# A minibinder against an archaeal DNA repair methyltransferase

Our starting design was a helical minibinder of 67 residues, resting its first and third helices on an archaeal methylated-DNA--protein-cysteine methyltransferase.

The target sequence: MNQLFRQTLNTPLGKMFVEASSYGLTRVGWGENEHSEMANIHTQKGVLWLNRYFEKNDTEMLEFDTRSLTIFQKSVLLKLNTSKFGNVMSYRELASKVNSPGASRAVGSVMAMNPWPIIVPCHRVVRSDGIIGNYSGVGGKTTKQWLLNHERIES

The starting design: QTLLQKAMKLMQKYAEEFSRMMDNGASREEVEELMKEAEKEMSGTSEGKEQFKGLKAWMEDELEEAQ

Here is the predicted structure of the unmutated complex.
Amino acid sequence: MNQLFRQTLNTPLGKMFVEASSYGLTRVGWGENEHSEMANIHTQKGVLWLNRYFEKNDTEMLEFDTRSLTIFQKSVLLKLNTSKFGNVMSYRELASKVNSPGASRAVGSVMAMNPWPIIVPCHRVVRSDGIIGNYSGVGGKTTKQWLLNHERIES
Amino acid sequence: QTLLQKAMKLMQKYAEEFSRMMDNGASREEVEELMKEAEKEMSGTSEGKEQFKGLKAWMEDELEEAQ
């Protein structure tokens, strides 16, 4: 059976958690977990990834448990995960990159429901006119703007 | 199929229906009816409730931006 593992960490955006199965990360979020912490290799790597991200250090590839995702959801999130720190793209550009050029709104729904905010960087997806779209993480657009500023500030 | 898989499929179903409604000029009342249907179908599990929260927030934001 698929046991769930969880770890919490403190970040500049508040207390966060990383959740995983034996197959990979299942969820990243804010606040306390519902249950006691029990780590595995995936949660340990996820916590390290987030610490390095906030320190603007190199991060390593993570494994994601994608078994719950539809083909479209997986396609969008995996393509987004190839984006580079500090770069943004539009909803329309991402839709085109997954061979669904008319699906900008549907891409927006995937961004809103991204199981791994920050790690899979939905904050990098913005409107074509440059207006920051909504963000599903705690703090909404304020958090999205913070993440974008974090990535734009030169060291 | 896990309960989370079902919730994610339902989320995609309702997101696609909402997108078609917006493309066809649906009224706020019609969208609110879709939200009620989605809530009813999704709220039978904690996984569905959580995914419905995200779906609802996204639909409300899209409605606001369409004004």

Every structure and every effect on binding here came from computation, and none was measured.

On binder helix 1, L4, Q5 and M8 gathered around the target's S68, M11 lay against its M113, Q12 hydrogen-bonded to its T70, and D23 formed a salt bridge with its R105. On helix 3, W58 lay along a target helix, D61 hydrogen-bonded to the target's N134, and E62 and E65 paired with the target's R105 and R127, respectively. Each candidate carried one mutation and was compared with the running best, initially this design.

## The target helix around R105

We began with W58->D, where the binder's tryptophan had covered the target's R105, G108, S109 and A112. The variant was predicted to bind less strongly than the running best, and it could not be placed reliably on the target. Glycine and alanine leave a flat surface for a ring to lie on, which a short, charged aspartate probably could not cover.

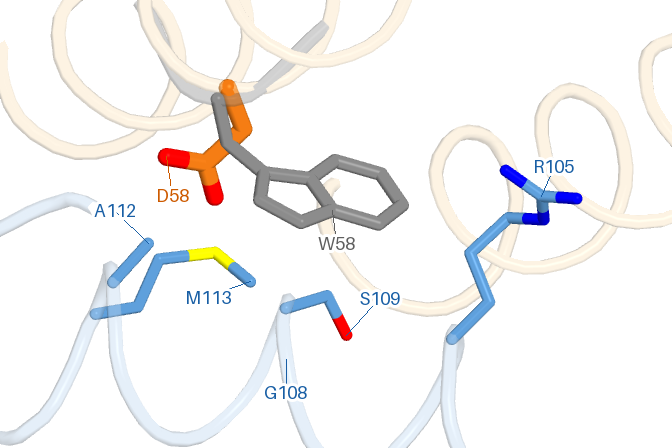
W58->D laid onto the earlier pose beside target R105, G108, S109, A112 and M113, with the old side chain gray, the new one orange and target residues blue. Here and below, any dashes link polar atoms that lie close in one sampled model; some don't hold up in repeat predictions, and the text doesn't count them.

W58->F put a smaller ring on the same patch. The prediction: essentially no change in binding. Phenylalanine kept the contacts with R105, G108 and S109, though not A112, so a plain aromatic ring seemed sufficient. With no gain, W58 stayed.

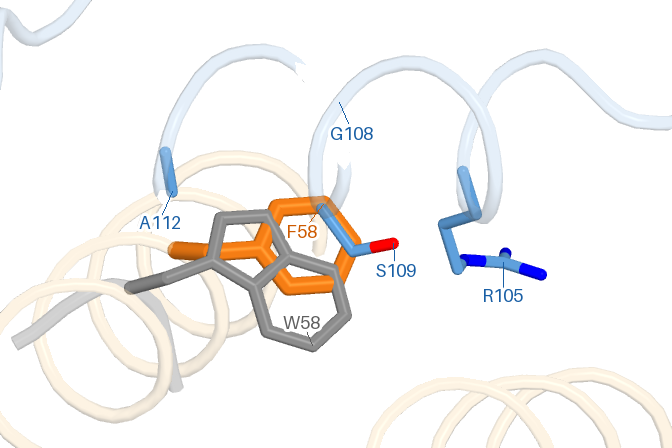
W58->F with target R105, G108, S109 and A112.

W58->Y offered that patch a ring with a hydroxyl. With this mutation, the complex was expected to be less stable, and no dependable pose emerged. Since phenylalanine had been tolerated, the hydroxyl was the likely trouble, perhaps because it would be buried without a partner.

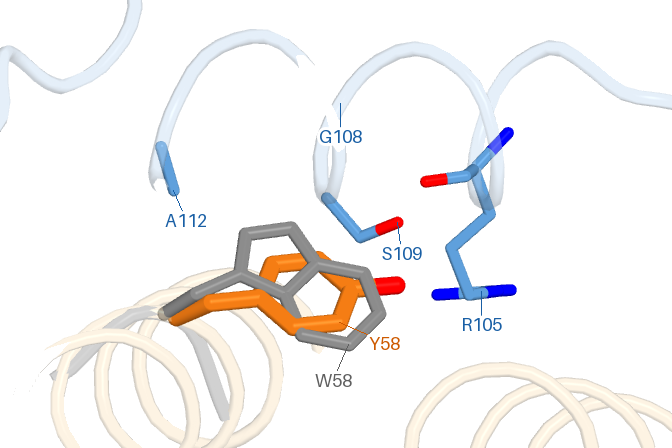
W58->Y laid onto the earlier pose, with target R105, G108, S109 and A112.

M22->Q changed a helix 1 methionine that only grazed the target's R105. Judged against the running best, it diminished predicted binding and left the binder's placement uncertain. So light a contact hardly explained that, although methionine may also have supported the binder's own packing.

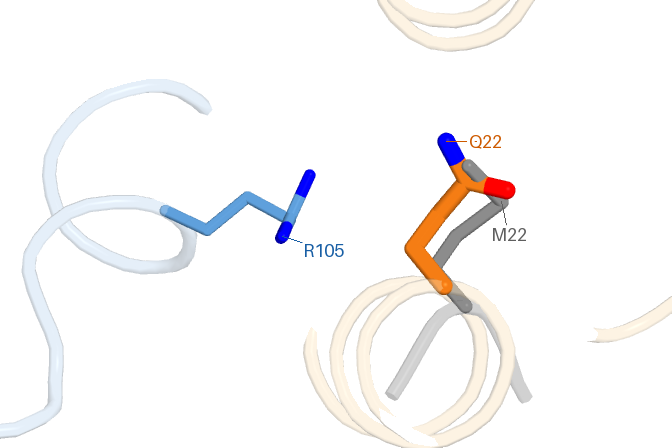
M22->Q beside target R105.

## Around the target's R127, S68 and R105

E65->M removed the charge from the binder's salt bridge with the target's R127. This mutant was expected to bind about as well as the running best. Methionine lay against the arginine instead, suggesting that the ion pair was replaceable.

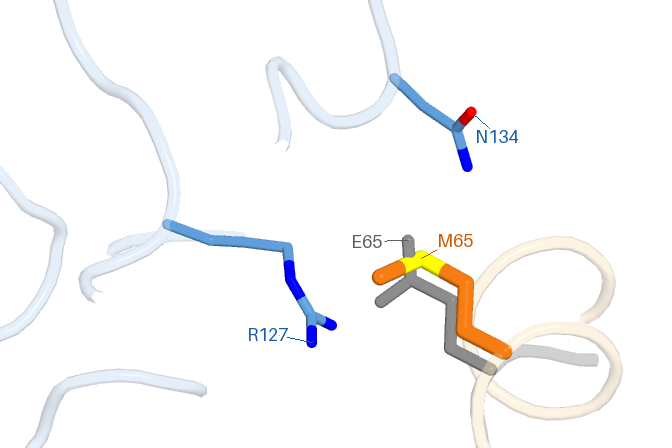
E65->M with target R127 and N134.

E65->T replaced the same glutamate with a short, polar residue. The variant was predicted to bind about as strongly as the running best. Threonine scarcely reached R127, so this position apparently contributed little through either charge or packing. E65 remained.

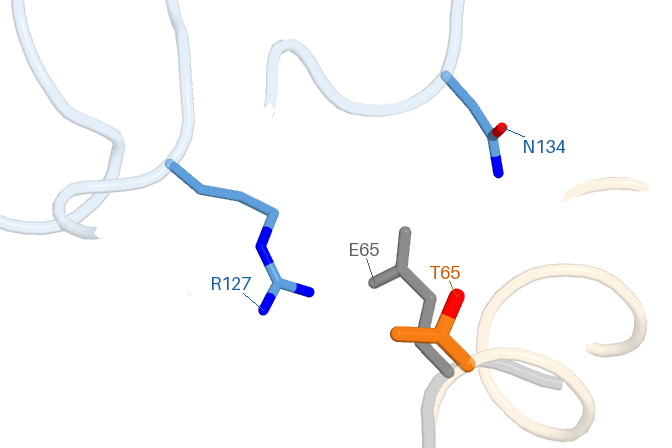
E65->T with target R127 and N134.

Back on helix 1 came M8->F, where methionine had rested on the target's S68 and made a backbone hydrogen bond to its Q73. The computed result: a worse binder, with no trustworthy pose. A rigid ring may not have fitted where a flexible chain had.

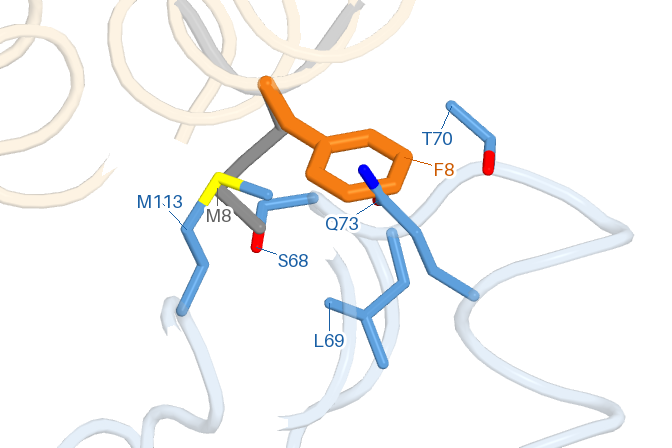
M8->F laid onto the earlier pose, with target S68, L69, T70, Q73 and M113.

E62->A took away the binder glutamate paired with the target's R105. With alanine there, the modelled complex was less stable and had no well-defined arrangement. Unlike the bridge to R127, this one appeared to matter, possibly because it steadied an arginine on which W58 also rested.

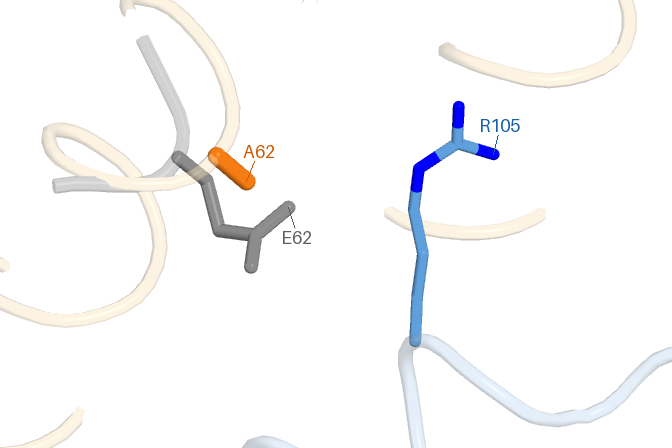
E62->A beside target R105.

## The start of helix 1 and the target's N134 loop

L4->Y replaced a binder leucine lying against the target's S68. Judged against the running best, it improved predicted binding, and it was carried forward. Tyrosine lay against R27 on a target strand, while the binder's Q5 lost its hydrogen bond to the R67 backbone, and both Q5 and M8 lost their packing on S68. The binder had apparently shifted, perhaps because an aromatic ring lies well against arginine.

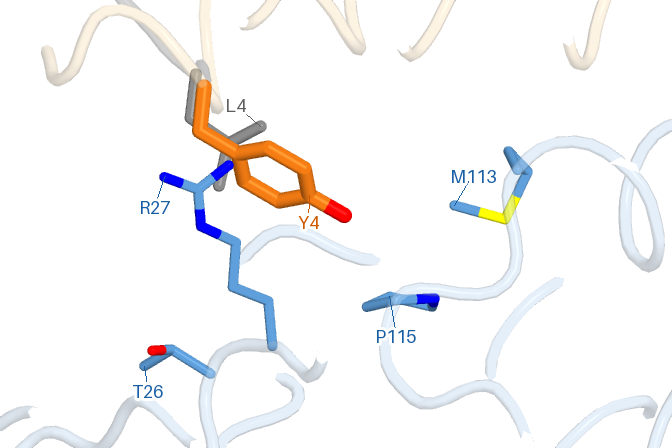
L4->Y with the old binder laid onto the new pose, beside target T26, R27, M113 and P115.

D61->N exchanged an acid for its amide on helix 3. In the running best, D61 sat against the target's G133 and N134, hydrogen-bonding to both the backbone and side chain of N134. The mutant was expected to bind far less avidly, and no credible pose was found. Asparagine has nearly the same shape but loses the charge and swaps an acceptor for a donor, so the loop probably needed the carboxylate itself.

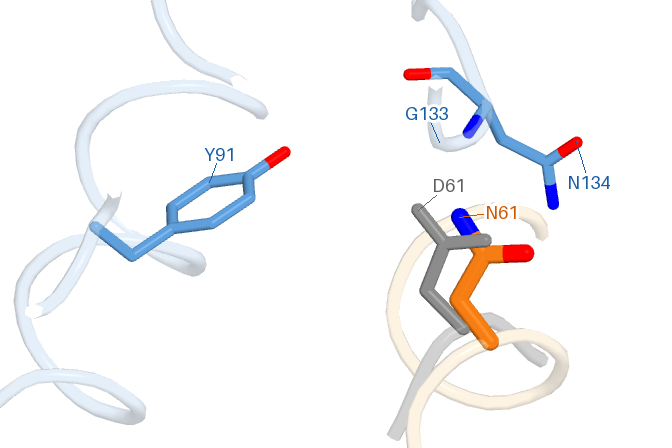
D61->N laid onto the earlier pose, with target Y91, G133 and N134.

## Along helix 1

Q12->N shortened a binder side chain that by now hydrogen-bonded to the target's Q73. The variant was predicted to bind more strongly and became the running best. Asparagine kept that bond, so the contacts did not explain the gain, though a shorter chain may give up less freedom on binding.

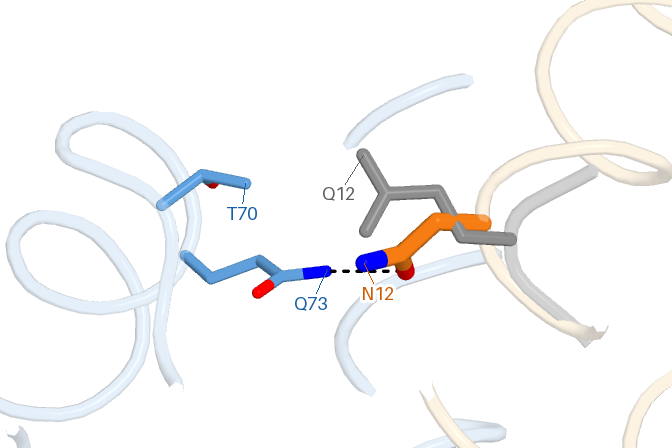
Q12->N with target T70 and Q73.

A15->E enlarged a binder alanine that just brushed the target's S109. The prediction: a worse binder. Glutamate did press against S109, but it probably brought a charge into the interface with nothing to balance it.

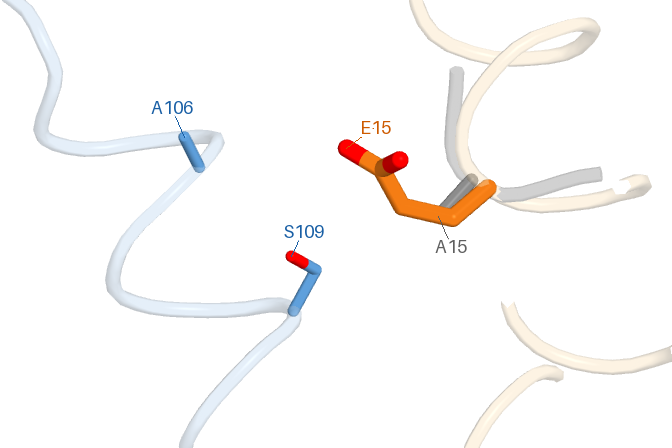
A15->E with target A106 and S109.

A15->H set an imidazole ring in place of that same alanine near S109. The complex was expected to be far less stable, and the binder had no convincing placement. With both larger residues faring worse, limited room against the target helix seemed the simplest reading. A15 stayed.

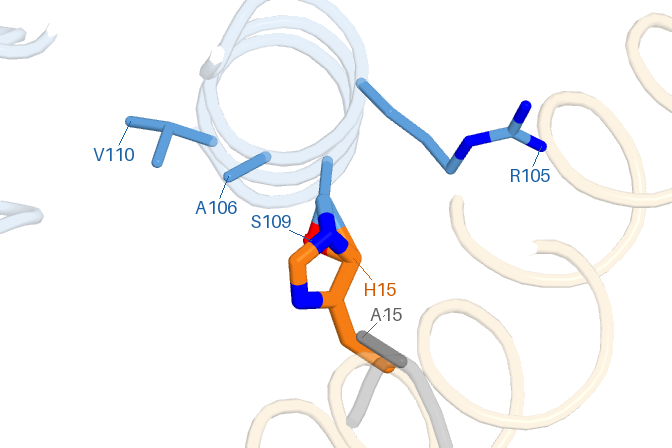
A15->H with target R105, A106, S109 and V110.

Q5->T changed a binder glutamine now only in light contact with the target's S68. Judged against the running best, it conferred better predicted binding and was kept. Threonine also touched S68 only lightly in this model, leaving the gain without a clear explanation.

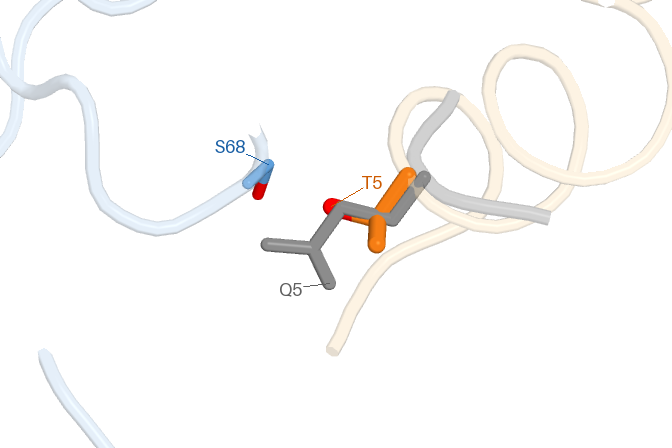
Q5->T beside target S68.

## The target's S136 loop, R27 and M113

K53->R altered a helix 3 lysine that skimmed the target's S136. The mutant was expected to bind more avidly, and it became the running best. Arginine hydrogen-bonded to the S136 backbone. The charge was unchanged, so the benefit likely came from the reach and hydrogen-bonding geometry of the guanidinium group.

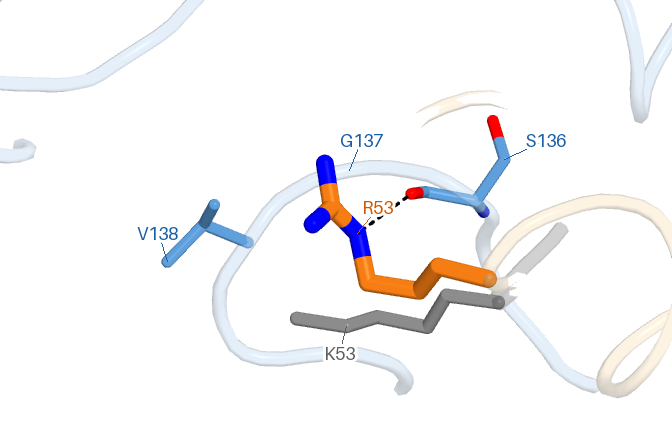
K53->R with target S136, G137 and V138.

E47->D shortened a binder glutamate that formed a salt bridge with the target's R27. This variant was predicted to bind less strongly. The bridge survived, but the binder's Q51 lost its hydrogen bond to the backbone of the target's M113. Keeping the ion pair with a shorter arm may have pulled helix 3 out of position.

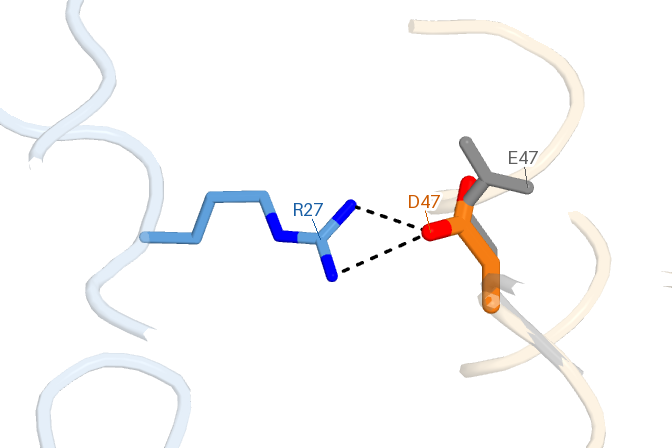
E47->D beside target R27.

M11->Y replaced a binder methionine nestled against the target's A112 and M113. The computed result: about the same binding. Tyrosine kept that packing and hydrogen-bonded to the backbone and side chain of the target's S109, while the binder's S19 gained a backbone hydrogen bond to R105. The new bonds may only have repaid the cost of taking polar groups out of water. M11 was retained.

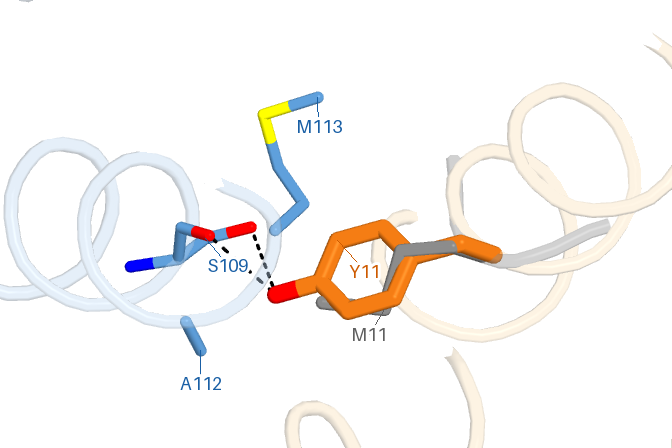
M11->Y with target S109, A112 and M113.

R53->P replaced the binder arginine bonded to the target's S136 backbone. With proline, the complex was expected to be far less stable. P53 made no lasting target contact, the binder's M11 lost its packing on A112, and its Q51 lost both the packing and the hydrogen bond at M113. Proline lacks the backbone hydrogen a helix relies on, so a distorted helix 3 could explain why the losses spread.

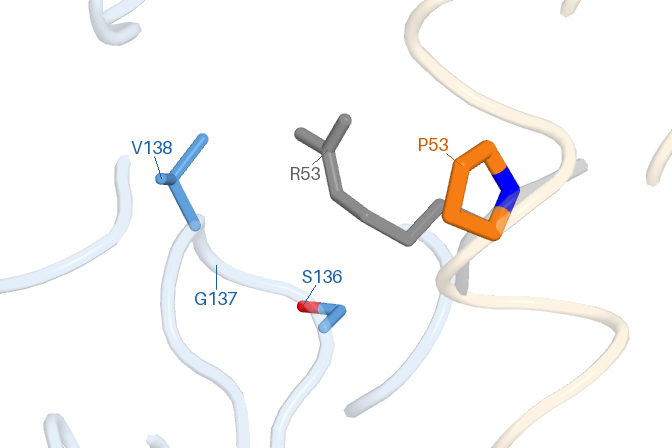
R53->P with target S136, G137 and V138.

## What the target wants from a binder

The best design overall combined L4->Y, Q5->T, Q12->N and K53->R. It was predicted to bind far better than the start, with a confidently modelled interface in which Y4 rested on the target's R27 and P115, and T5 hydrogen-bonded to its S68.

Its sequence: QTLYTKAMKLMNKYAEEFSRMMDNGASREEVEELMKEAEKEMSGTSEGKEQFRGLKAWMEDELEEAQ

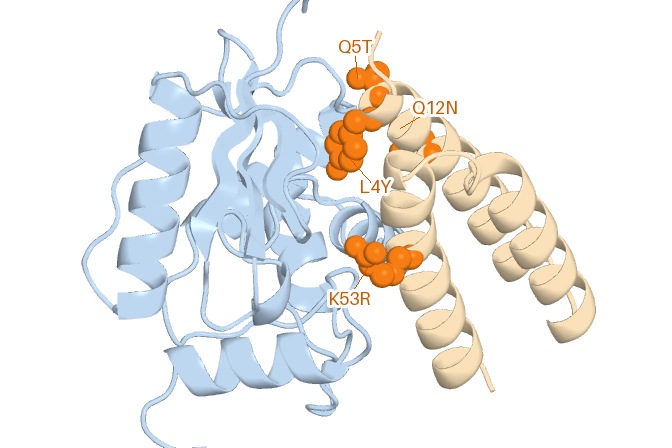
The whole final complex, with the target pale blue, the binder pale orange and side chains that differ from the start as orange spheres.

On binder helix 3, the predictions favored tryptophan or phenylalanine at 58 over the target's G108 patch, aspartate at 61 for the N134 loop, and glutamate at 62 for R105. They also preferred arginine at 53 for the S136 backbone and the longer acid, glutamate, at 47 for R27. Position 65 was permissive.

On helix 1, they favored tyrosine at 4 against the target's R27, short polar residues at 5 and 12 facing S68 and Q73, a small residue at 15, and methionine at 8 and 22. Position 11 accepted methionine or tyrosine against A112 and M113.

The predictions argued against a charge or hydroxyl at 58, loss of the acids at 61 and 62, bulk at 15, a rigid ring at 8, glutamine at 22 and proline at 53. Additional contacts alone did not ensure better predicted binding, and even a change as small as acid to amide could carry a large cost.